Side-chain preferences of a minibinder against a LysR-family protein

An aspartate set among leucines, its negative charge interrupting a largely nonpolar helix face, distinguishes this binding site. The target is a LysR-family regulatory helix-turn-helix protein from an unclassified Variovorax, possibly a single domain of it.

Target sequence: MHQMNSMDMNLLAALDALLSTGSVSAAAERMHLSAPAMSHTLARIREALGDSVLVRAGRKLIPTPRAQAMREPLRRLMADALLLM

Starting binder sequence: PSPEEIPSLVRTLLEAFVEFLKNNRSKEDREKFREALRAEVAERGITNPRVESLIERMMEVIEIFIESEDEDD

Modelled complex:
């Protein structure tokens, strides 16, 4: 009963969605998850990376400096992986 | 040379990548990790520029997360 591998891959896909949209609800829609489920996934991403990823700035969520820096290489990473699969 | 050869490799590389990120490894471990990923590719006899690109993108993300490591000042 080891769900580790598919959980880890979904974590990267969720991270890509969160960074691309800048919105938990928009990322949830893209991943076909409820907003509460995506919020739980974001919490797991924060724990895994040791980084907040998205932080509240007034009424908006903005990426942390590390999250902003990784957005482009992560998207390219995911695109390459999908093409190879 | 099976049709599952590259997808299986990609899954292995992605799993290793996520585990590396979770452990917040040092700069020394980063270069060892790059070498380990390339060794895995070489052992399977795969030569594919997109696989090499995938590894380099992984290393770019990893570098972002070790830039602020206090031990290196």

All structures and outcomes here are computed, and none has been tested experimentally. The 73-residue binder meets the target through its first and third helices, the third passing over that aspartate, Asp80. Each variant is built from and compared with the reference, the best design so far. Substitutions always refer to the binder.

In Leu14Phe/Leu54Lys, the original Leu14 touches target Ala81, while Leu54 covers target Leu77, Asp80 and Ala81. The variant is predicted to be a severely compromised binder. No reliable pose emerges, so crowding by the ring and burial of the lysine's charge remain only possible explanations.

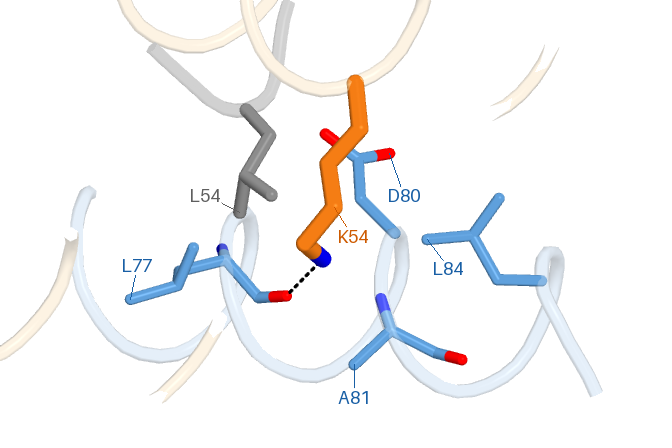
Leu54Lys near target Leu77, Asp80, Ala81 and Leu84, with the old side chain gray, the new orange and target residues blue. Here and below, any dashes link polar atoms that lie close in one sampled model; only those that persist from model to model count as bonds in the text.

Glu19Met/Phe65Asn replaces a glutamate near the like-charged target Asp8 and a ring against target Leu49, Asp51, Arg66 and Met70. The complex is expected to form about as readily. Met19 grazes target Asn5, while Asn65 touches Met70 and hydrogen-bonds to Arg66, perhaps offsetting the lost packing.

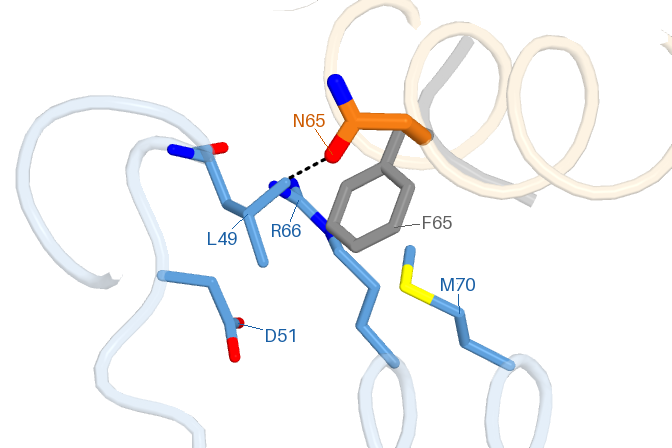
Phe65Asn near target Leu49, Asp51, Arg66 and Met70.

Glu19Asp/Phe65Val alters the same two residues. Predicted affinity is essentially unchanged. Asp19 has no lasting contact, Val65 only brushes the target, and binder Ser53 loses its hydrogen bond to target Asp80. The ring at 65 appears dispensable despite its broad footprint.

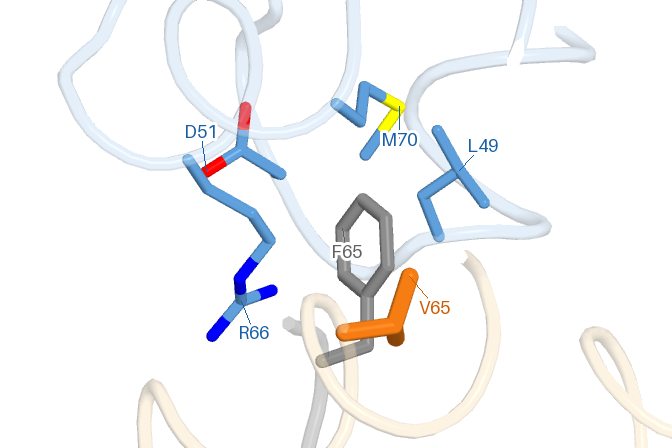
Phe65Val near target Leu49, Asp51, Arg66 and Met70.

Leu14Ile/Glu15Ser changes the leucine against target Ala81 and a glutamate that skims target Asn5. The model estimates that binding increases, and this variant becomes the reference. Ile14 lies against target Asp8, Met9 and Leu12, and Ser15 hydrogen-bonds to Asn5 and Asp8, although binder Lys22 loses its salt bridge to Asp8. Repacking, the new hydrogen bonds or removal of an acid near Asp8 could each contribute.

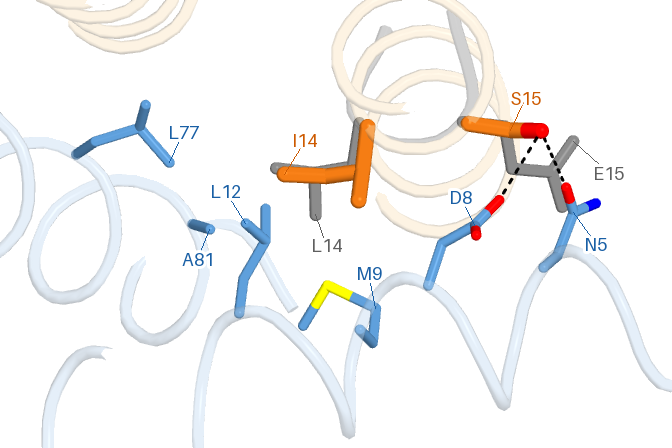
Leu14Ile/Glu15Ser near target Asn5, Asp8, Met9, Leu12 and Ala81.

Val10His/Ile64Val involves a valine among target Ala81, Leu84 and Met85 and an isoleucine against target Arg66, Ala69 and Met70. The prediction flags a large loss of affinity. His10 trades Ala81 for Met9, Val64 trades Arg66 for Pro73, and binder Pro7 and Arg11 leave Met85. A polar ring may fit the valine's nonpolar niche poorly, and new salt bridges elsewhere do not compensate.

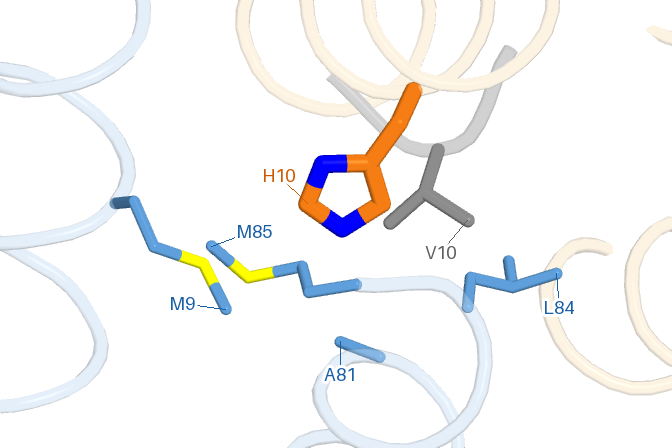
Val10His near target Met9, Ala81, Leu84 and Met85.

Phe17Tyr/Ile64Thr changes the same isoleucine and a ring resting on target Leu12 and Leu77. This variant is predicted to bind far more weakly. Tyr17 keeps both leucines, Thr64 retains only Ala69, and target Asp80 exchanges binder Arg50 and Ser53 for Arg57. A hydroxyl among leucines and reduced packing at 64 are both plausible costs.

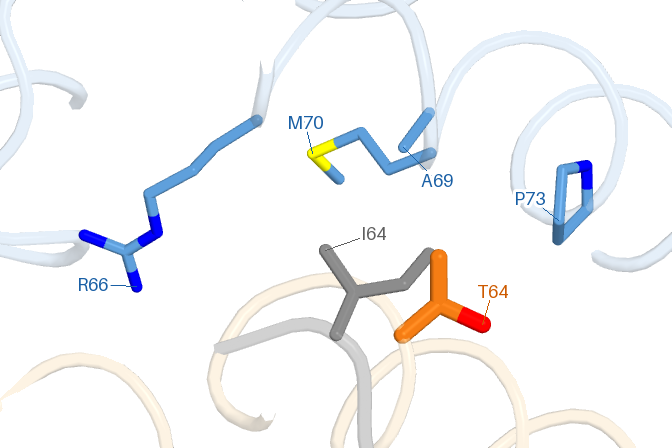
Ile64Thr near target Arg66, Ala69, Met70 and Pro73.

Ser15Tyr/Ile64Gln removes the serine bonded to target Asn5 and Asp8 and again replaces the isoleucine beside target Met70. In the model it behaves much like the reference. Tyr15 reaches target Met4, Gln64 touches Ala69 and Pro73, and binder Arg50 loses its salt bridge to Asp80. Neither that bridge nor the serine's bonds seem essential, and position 64 can evidently accept a polar residue.

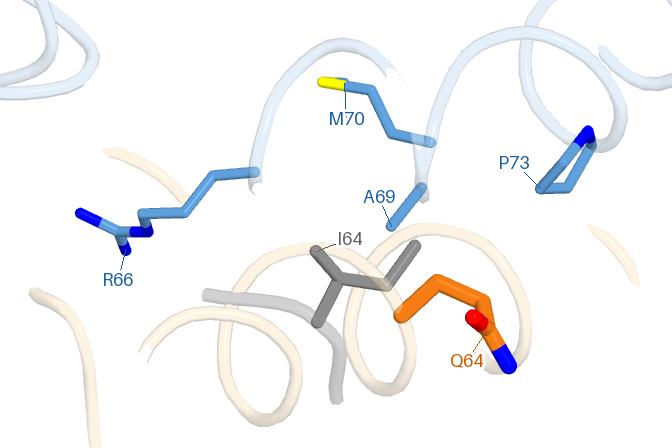
Ile64Gln near target Arg66, Ala69, Met70 and Pro73.

Arg57Gly/Val61His replaces an arginine lying along target Leu77 and the like-charged Arg76, and a valine against target Met70 and Pro73. The complex is expected to form much less readily. Gly57 hardly reaches Leu77, and His61 contacts Met70 and Leu74. Glycine sacrifices packing and may loosen the helix, while histidine brings polarity to a nonpolar patch; either could outweigh the relief of charge repulsion.

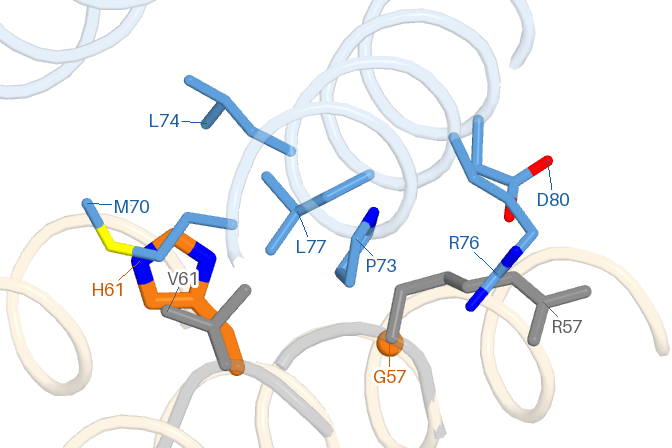
Arg57Gly/Val61His near target Met70, Pro73, Leu74, Arg76 and Leu77.

In Val18Asn/Arg50Lys, the valine touches target Asp8 and Leu12, and the arginine bridges to target Asp80 while lying across Leu83 and Leu84. Predicted affinity is sharply reduced. Asn18 keeps its neighbors and hydrogen-bonds to the Asp8 backbone, but Lys50 retains only Leu84, and binder Ser53 and Leu54 also leave Asp80. This wider withdrawal, or an amide beside Leu12, may be responsible.

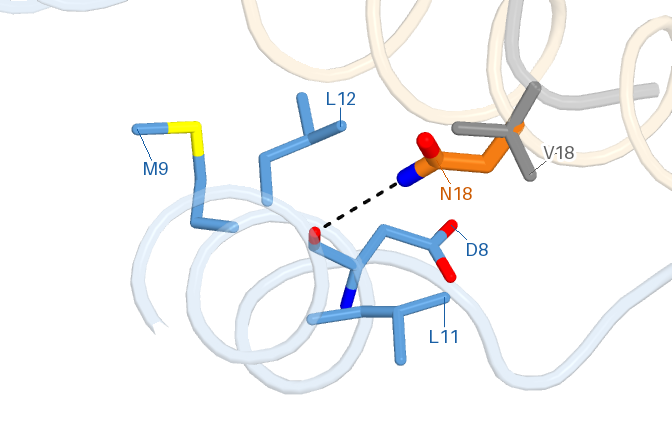
Val18Asn near target Asp8, Met9, Leu11 and Leu12.

Pro7Gly/Glu60Tyr replaces a proline against target Met85 and a glutamate against target Pro73. The model estimates diminished binding. Gly7 merely skims Leu84 and Met85, Tyr60 still touches Pro73, and binder Arg57 supplants Arg50 at target Asp80. Losing the proline's rigid, nonpolar ring is one possible cause.

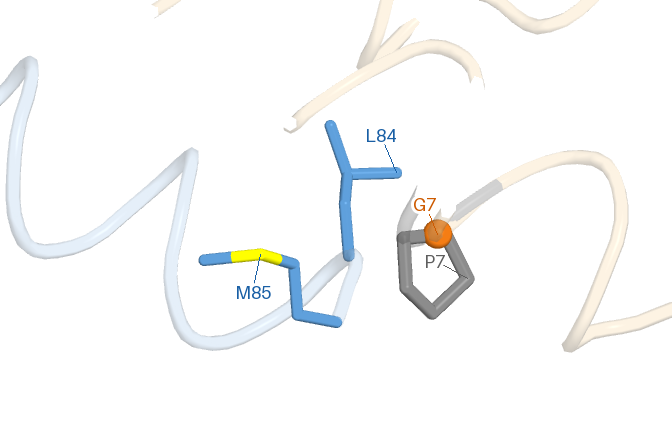
Pro7Gly near target Leu84 and Met85.

Ser53His/Leu54His changes the serine bonded to target Asp80 and the leucine that, in this reference, covers target Leu77, Asp80, Ala81 and Leu84. A loss of affinity is predicted. His53 makes no persistent contact, and His54 keeps the nonpolar neighbors but not Asp80. Together with the lysine variant, this suggests that position 54 prefers an aliphatic side chain, though neither substitution is tested alone.

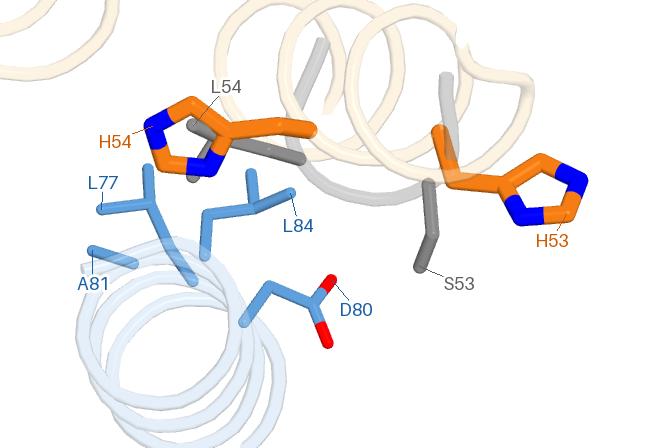
Ser53His/Leu54His near target Leu77, Asp80, Ala81 and Leu84.

Arg11Gln/Asn48Asp alters an arginine touching target Asn5 and Met85 and a loop asparagine at the fringe of target Leu84. This variant is expected to bind more weakly. Gln11 keeps only Met85, Asp48 stays peripheral, and binder Arg57 again replaces Arg50 at Asp80. Both substitutions make the binder more negative, which may be unfavorable near the target's aspartates.

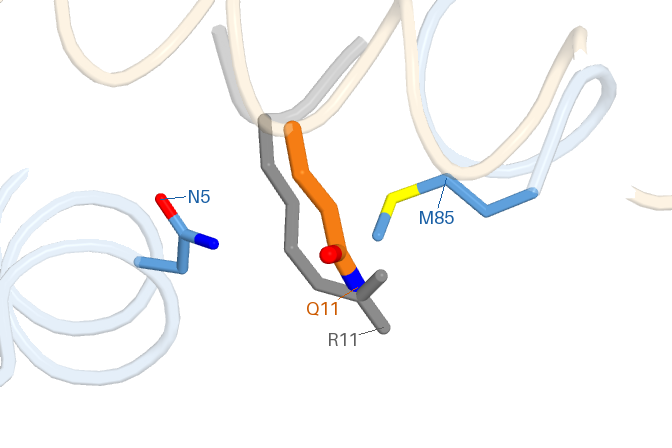
Arg11Gln near target Asn5 and Met85.

Leu54Ile/Val61Ile revisits the leucine over target Leu77, Asp80, Ala81 and Leu84 and the valine beside target Met70 and Pro73. It is modelled as an improved binder and becomes the reference. Ile54 gives up Leu84, while Ile61 adds Leu74; elsewhere, binder Phe17 leaves Leu77 and Val51 leaves Leu84. The gain may reflect a closer nonpolar fit, but it belongs to the pair.

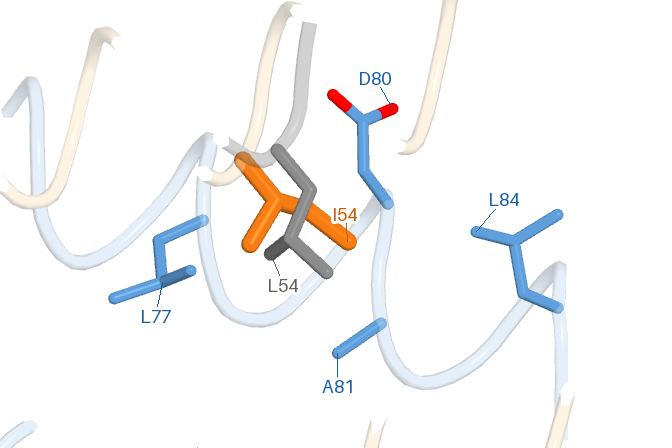
Leu54Ile near target Leu77, Asp80, Ala81 and Leu84.

Lys22Glu/Glu69Arg reverses the charges of a lysine touching target Ala48 and a glutamate with no regular partner. The complex is predicted to form about as readily. Glu22 keeps Ala48 and gains a salt bridge to target Arg44, while Arg69 remains unengaged. Water may screen such a peripheral bridge enough that it adds little.

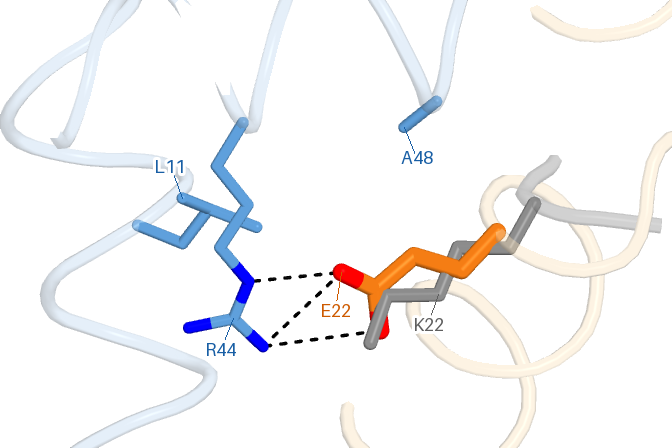
Lys22Glu near target Leu11, Arg44 and Ala48.

Ala16Leu/Asp72Asn changes two residues without sustained target contact. Computed affinity stays about the same. Neither replacement engages the target, which probably explains the tolerance.

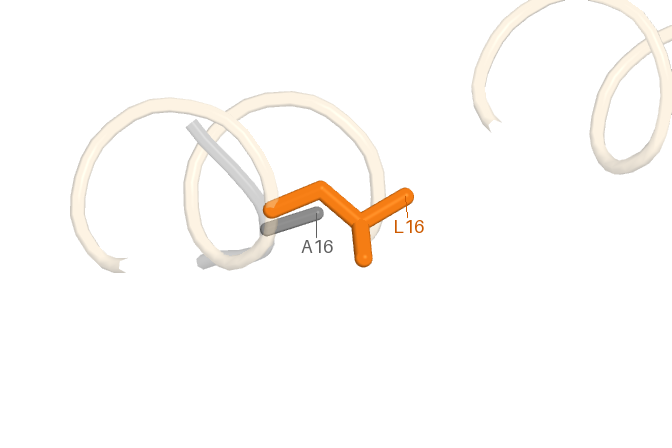
Ala16Leu, with no target residue close enough to be drawn.

Ile6Val/Glu43Lys shortens an isoleucine against target Leu84 and reverses a second-helix charge that has no steady partner. The model estimates no appreciable change in binding. Val6 still reaches Leu84 and Lys43 stays unengaged, so the lost carbon seems to matter little.

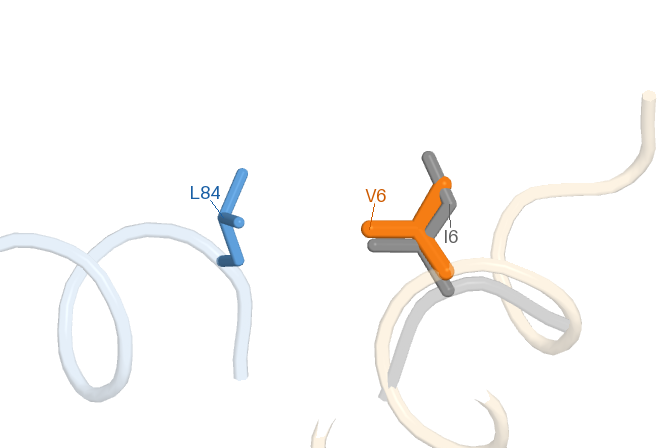
Ile6Val near target Leu84.

The best design carries Leu14Ile/Glu15Ser/Leu54Ile/Val61Ile, and its confidently modelled interface is predicted to bind better than that of the starting design.

Final binder sequence: PSPEEIPSLVRTLISAFVEFLKNNRSKEDREKFREALRAEVAERGITNPRVESIIERMMEIIEIFIESEDEDD

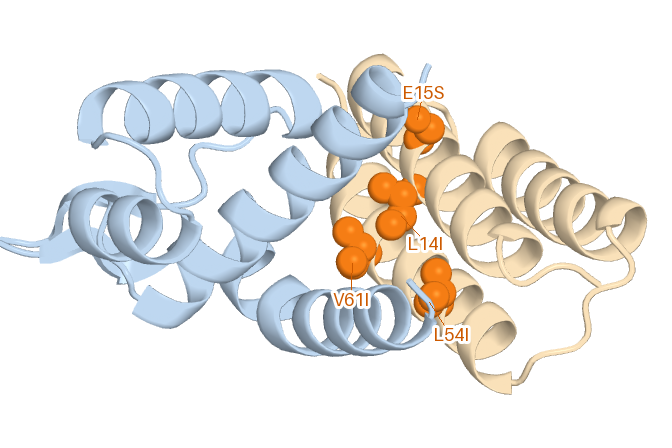
The final complex, target pale blue and binder pale orange, with side chains that differ from the start as orange spheres.

Because substitutions come in pairs, individual preferences remain inferences. The predictions favor branched aliphatic side chains at the center of the interface: binder Ile14 against target Met9 and Leu12, Ile54 against Leu77 and Ala81, and Ile61 against Met70, Pro73 and Leu74. They also favor keeping binder Pro7, Val10, Phe17 and Val18 nonpolar, and retaining the long arginines at 11, 50 and 57. Binder Ser15 suits target Asn5 and Asp8, and Arg50 and Ser53 suit Asp80, although each of these polar bonds can be lost without a predicted penalty.

Binder positions 6, 16, 19, 22, 43, 65, 69 and 72 tolerate the replacements tried. The predictions argue against histidine, lysine or other polar groups in the nonpolar center, a bulky ring at 14, and glycine at 7 or 57. On this target, an added salt bridge or hydrogen bond appears to be a poor substitute for well-fitted nonpolar packing.